An aspartate in a surface loop marked the centre of the site on the target, a MOSC domain-containing protein from Sphingomonadales. The binder was an antibody Fv. All structures and outcomes were model predictions, untested by experiment.

Target sequence: MEATVIALASDAIHRVSKIRRDSLRLIAGLGVEADAHAGLTMQHRSRWVKQRTVPNLRQVHLIHGELFEDLAGKGFDVAPAVMGENVTTRGIDLLNLSQGARLRLGGALIEITGLRNPCFKLNQIAPGLMEAVLEKGPGKTLNRKAGIMAIVIESGEVAVGDSITLESTPAIRVPLKPV

Starting Fv: VH: QVQLTESGPGLVAPSQSLSITCTVSGFSLTKYQVHWVRQPPGKGLEWLVVILADGSATYNSALKSRLSISKDNSKSQVFLKMNSLQTDDTAMYYCARLNFDTYWGQGTTLTVSS VL: DIELTQSPATLSVTPGDSVSLSCRASQSVNILLHWYQQKSHESPRLLIKYASESVSGIPSRFSGSGSGTDFTLSINSVETEDFGMYFCQQSRTRAVTFGGGTKLEIK

Numbering runs sequentially along each chain. Binder residues carry a VH or VL prefix, and all others belong to the target. The aspartate, D77, was initially hydrogen-bonded by VL H34, VL Y50, VL S91 and the backbone of VH F100. VH also covered the helix bearing F68 to K74, while VL reached R20, V82 and I125. Each trial was compared with the parent, the best design up to that point.

## Trial 1

Binding under VH F100->M, VL L32->F and VL R92->Q was predicted to be severely impaired. In the parent, VH F100 lay against F68 and A79, VL L32 touched I125, and VL R92 hydrogen-bonded to the backbone of Q124 and I125. The variant could not be placed reliably, and no single change could be blamed.

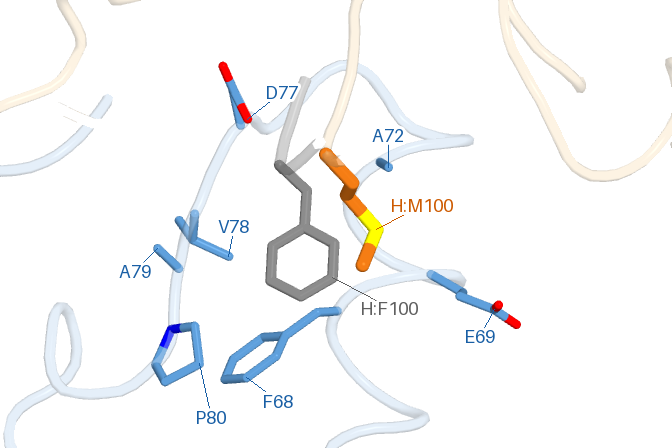
VH F100->M near F68, D77 and A79, with the old side chain gray, the new one orange and target residues blue. The close-ups each come from a single predicted structure, whose polar contacts are dashed; the discussion ignores those that don't recur across predictions.

## Trial 2

According to the model, VL L32->H likely diminished binding greatly. No dependable complex emerged. Leucine had offered I125 a nonpolar partner in CDR-L1, a role that a flat, polar imidazole probably filled poorly.

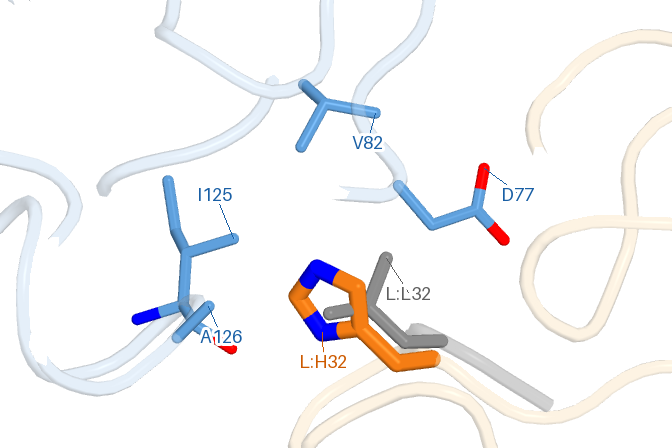
VL L32->H superposed on the parent's pose, near D77, V82 and I125.

## Trial 3

Assessed in silico, VH A53->L, VL L32->Y and VL R94->K appeared to be a major downgrade. The binding mode became uncertain. VH A53 and VL R94 had hydrogen-bonded to the backbone at G73 and K74, respectively. Either contact may have suffered, although another ring in place of VL L32 was also a plausible cause.

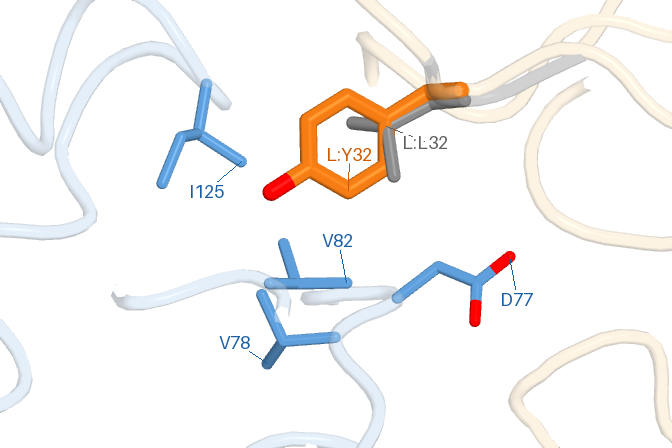
VL L32->Y superposed on the parent's pose, near D77, V82 and I125.

## Trial 4

The Fv carrying VH T102->Y outperformed the parent in predicted binding. This CDR-H3 threonine had made no consistent contact, whereas tyrosine hydrogen-bonded to D77, presumably because its longer side chain brought a hydroxyl within reach. VH Y32 and VH F100 gained packing on A72, although the VH K31 salt bridge to E69 and the VH F100 backbone bond to D77 disappeared. The variant became the parent.

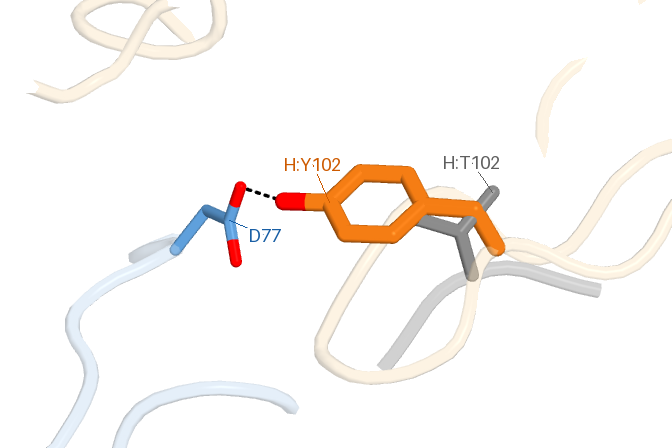
VH T102->Y beside D77.

## Trial 5

VL L32->R was expected to lower affinity sharply. The leucine now rested against V82, and its replacement left the complex without a well-defined arrangement. Despite the nearby D77, a long, charged side chain seemed ill suited to this nonpolar patch.

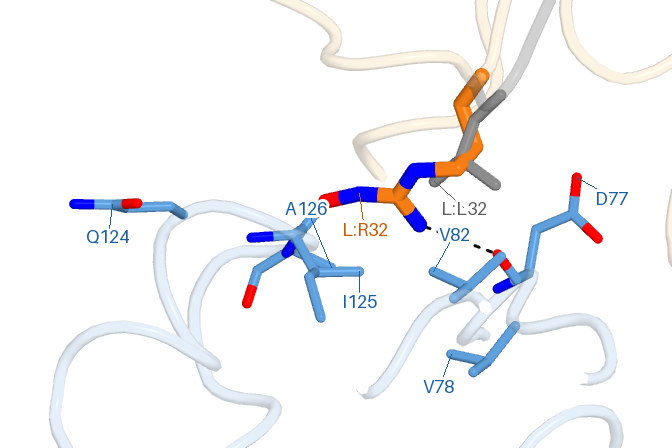
VL L32->R near D77, V82 and I125.

## Trial 6

Binding under VH F100->I and VL N30->S was predicted to improve. Phenylalanine had spanned F68, E69 and A72, whereas isoleucine kept only F68 of these and restored the backbone hydrogen bond to D77. In CDR-L1, serine touched I125 where asparagine had bonded to S17, VL I31 moved from V82 to S17, and VL L32 returned to I125. The smaller side chains may have let the loops settle better, but their contributions were not separated. Both changes were carried forward.

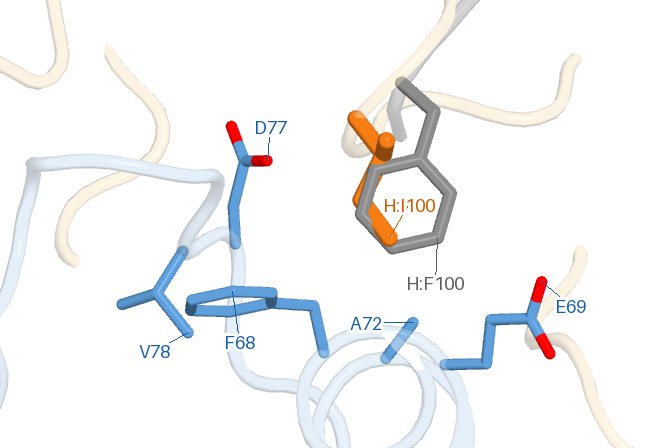
VH F100->I near F68, E69, A72 and D77.

## Trial 7

The model indicated that VH A53->E with VL L32->R likely weakened binding substantially. No trustworthy pose was obtained. The changes placed charges where alanine had fitted against G73 and leucine against I125. Since the arginine had already been damaging alone, the glutamate's effect remained unknown.

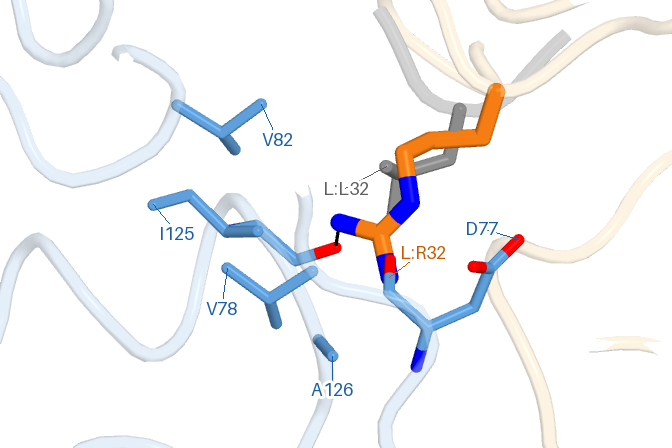
VL L32->R near D77, V78, V82 and I125.

## Trial 8

Evaluated computationally, VH L52->A, VH Y102->I and VL R94->G amounted to a large downgrade. Alanine lost the leucine's packing on K74 and only grazed G73. Isoleucine, lacking a hydroxyl, abandoned D77, and glycine gave up the arginine's contacts with K74 and G75. Added packing by VH I100 on A72 and VL Y50 on V82 evidently did not offset these combined losses.

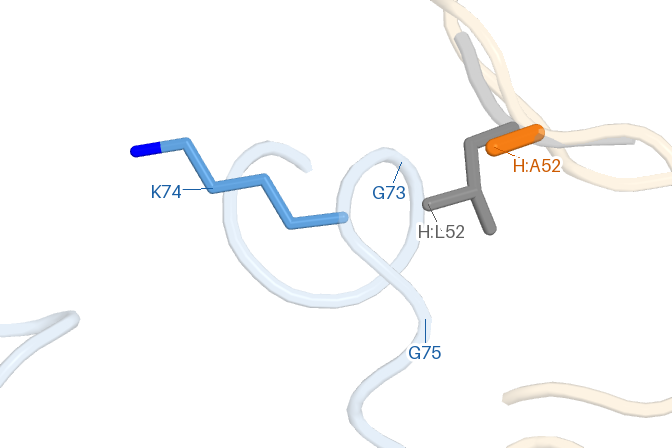
VH L52->A beside G73, K74 and G75.

## Trial 9

The Fv bearing VH N99->S and VL R92->S roughly matched the parent in modelled binding. The VH serine stayed against D77 but released A72. The VL serine kept a hydrogen bond to the I125 backbone, losing the arginine's bonds to N123 and Q124 and its packing on I125 and P127. Those extensive contacts thus seemed dispensable in this pairing. The parent was retained.

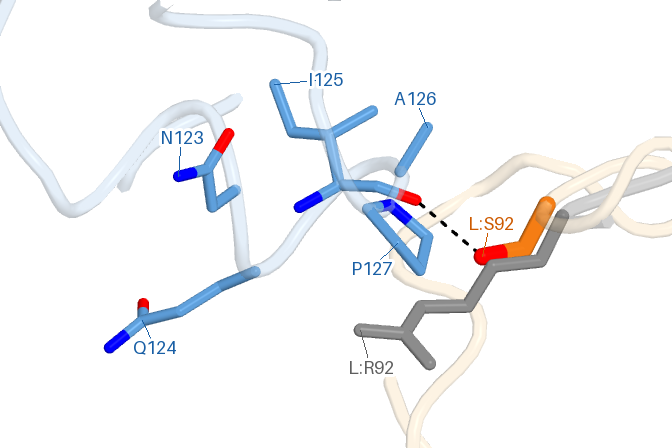
VL R92->S beside the segment from N123 to P127.

## Trial 10

Together, VL I31->V, VL S91->G and VL R94->Q were expected to raise affinity. Valine kept S17 and added V82, while VL Y50 gained packing on V78 and V82. Glycine surrendered the serine's hydrogen bond to D77, and glutamine stayed on G75 without bonding to the K74 backbone. The VH I100 backbone bond to D77 was also lost. Better nonpolar fit may have outweighed these losses, although no change was tested alone. All three passed into the new parent.

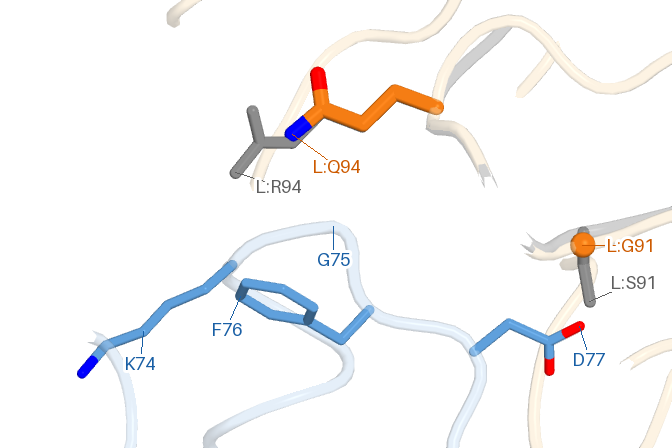
VL R94->Q and VL S91->G near K74, G75 and D77.

## Trial 11

Binding under VL E53->W was predicted to be impaired. This CDR-L2 glutamate had formed a salt bridge with R20. Tryptophan still lay against R20 and also reached A79, P80 and V82, but the broader contact apparently could not replace the charge pairing.

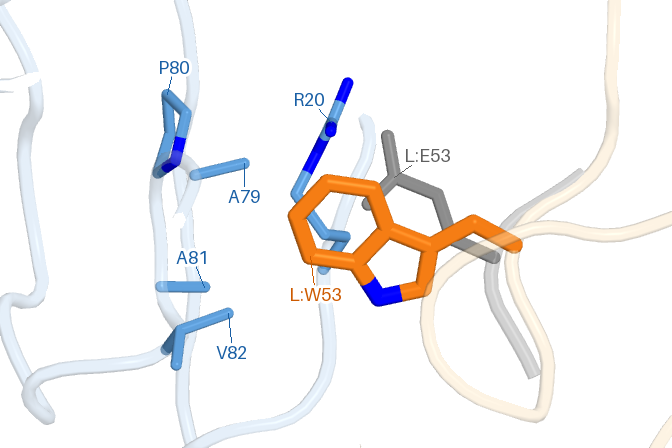
VL E53->W near R20, A79, P80 and V82.

## Trial 12

By the model's account, VL S30->L with VL L32->M likely reduced binding markedly. The new leucine touched I125 as serine had, but methionine only brushed I125 and D77, and VL V31 lost S17 and V82. Hydrophobicity alone therefore seemed insufficient in CDR-L1. Added bulk, loss of the branched VL L32, or both may have unseated the loop.

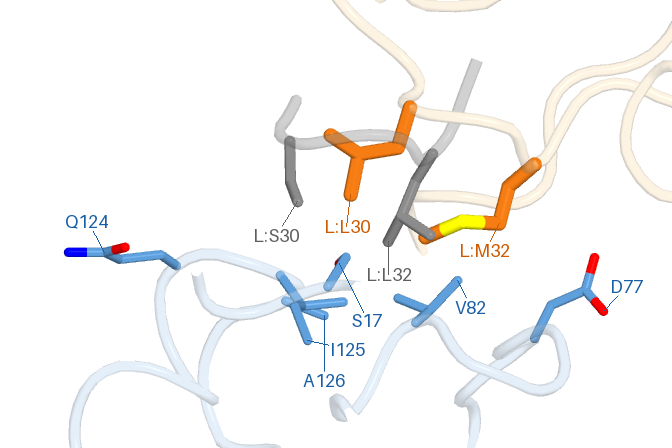
VL L32->M and VL S30->L near S17, D77, V82 and I125.

## Trial 13

Examined in silico, VL S30->W looked like a downgrade. Tryptophan extended the serine's contact with I125 to V16 and Q124 and hydrogen-bonded to S17. However, VL V31 again lost S17 and V82, and VL Y50 left V82. A large residue here probably gained its contacts at its neighbours' expense.

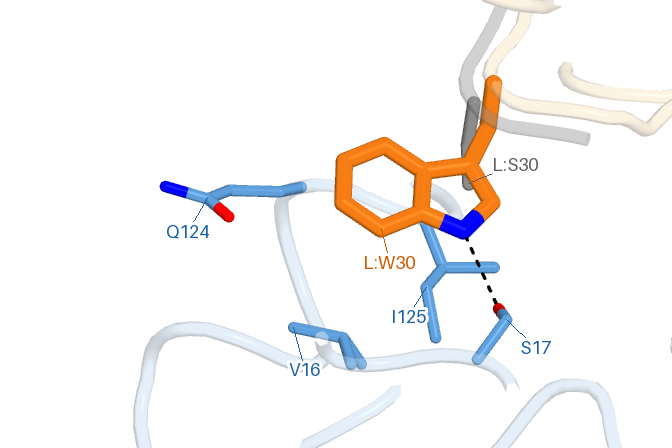
VL S30->W near V16, S17, Q124 and I125.

## Trial 14

The Fv with VL E53->Y, VL G91->H and VL R92->T fell far short of the parent in predicted binding. Tyrosine exchanged the R20 salt bridge for a bond to the K18 backbone and packing on A81 and V82. Histidine pressed against D77, which glycine had scarcely reached. Threonine lost the arginine's backbone bonds to N123 and I125, and VL Q94 left G75. The missing salt bridge probably contributed, as in trial 11, and CDR-L3 may also have been displaced.

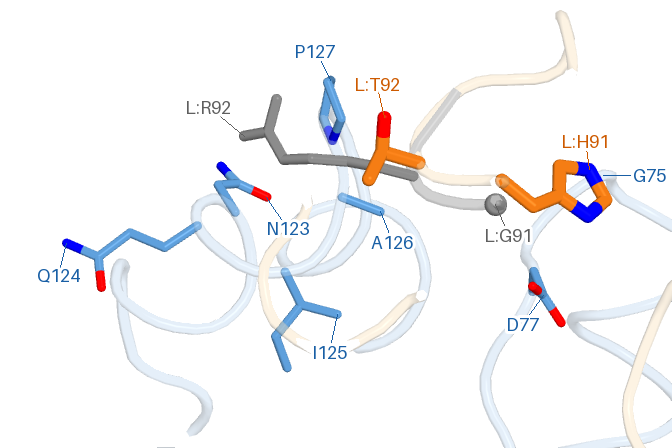
VL R92->T and VL G91->H near G75, D77, I125 and P127.

## Trial 15

VH L52->Y, VL V31->S and VL R92->Q were expected to lower affinity considerably. Their predecessors had contacted K74, the S17/V82 surface and the N123 to P127 segment, respectively. The variant's position on the target was unresolved, so its contacts offered no explanation.

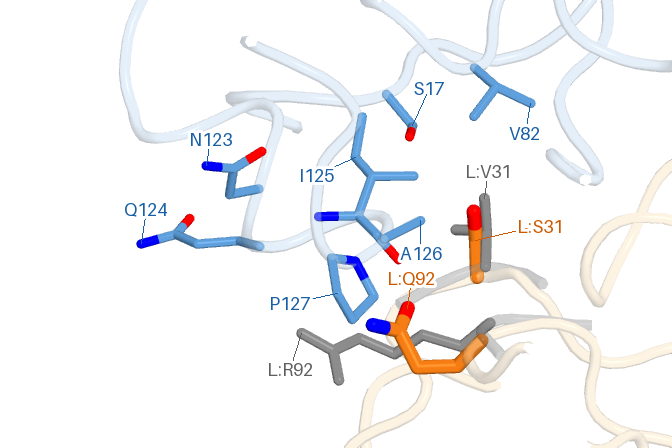
VL R92->Q and VL V31->S superposed on the parent's pose, near S17, V82, I125 and P127.

## Overall result

The best design came from trial 10 and combined VH F100->I and VH T102->Y with VL N30->S, VL I31->V, VL S91->G and VL R94->Q. Its interface was modelled with confidence, and its predicted binding far exceeded that of the starting Fv.

Final Fv: VH: QVQLTESGPGLVAPSQSLSITCTVSGFSLTKYQVHWVRQPPGKGLEWLVVILADGSATYNSALKSRLSISKDNSKSQVFLKMNSLQTDDTAMYYCARLNIDYYWGQGTTLTVSS VL: DIELTQSPATLSVTPGDSVSLSCRASQSVSVLLHWYQQKSHESPRLLIKYASESVSGIPSRFSGSGSGTDFTLSINSVETEDFGMYFCQQGRTQAVTFGGGTKLEIK

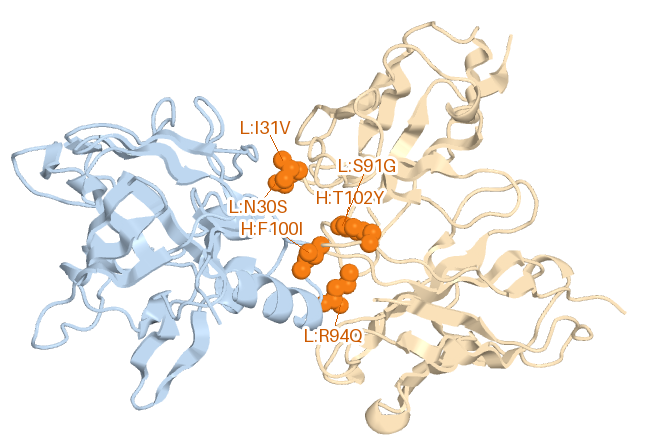
The final complex, with the target pale blue, the binder pale orange and side chains differing from the start as orange spheres.

The predictions favored surrounding D77 with hydrogen-bond donors at VH Y102, VL H34 and VL Y50, although only the first was varied. On the helix, the best design placed hydrophobic VH I100 against F68 and VH L52 against K74, with small VH A53 at G73. Near V82 and I125, the model preferred a compact CDR-L1 comprising VL S30, VL V31 and especially VL L32, which no variant replaced without a large predicted loss. R20 was best served by the acidic VL E53. CDR-L3 appeared more permissive, accepting VL G91, VL S92 or VL Q94 in particular combinations. The predictions argued against rings or charges at VL 32, bulk at VL 30, and trading the R20 salt bridge for aromatic packing.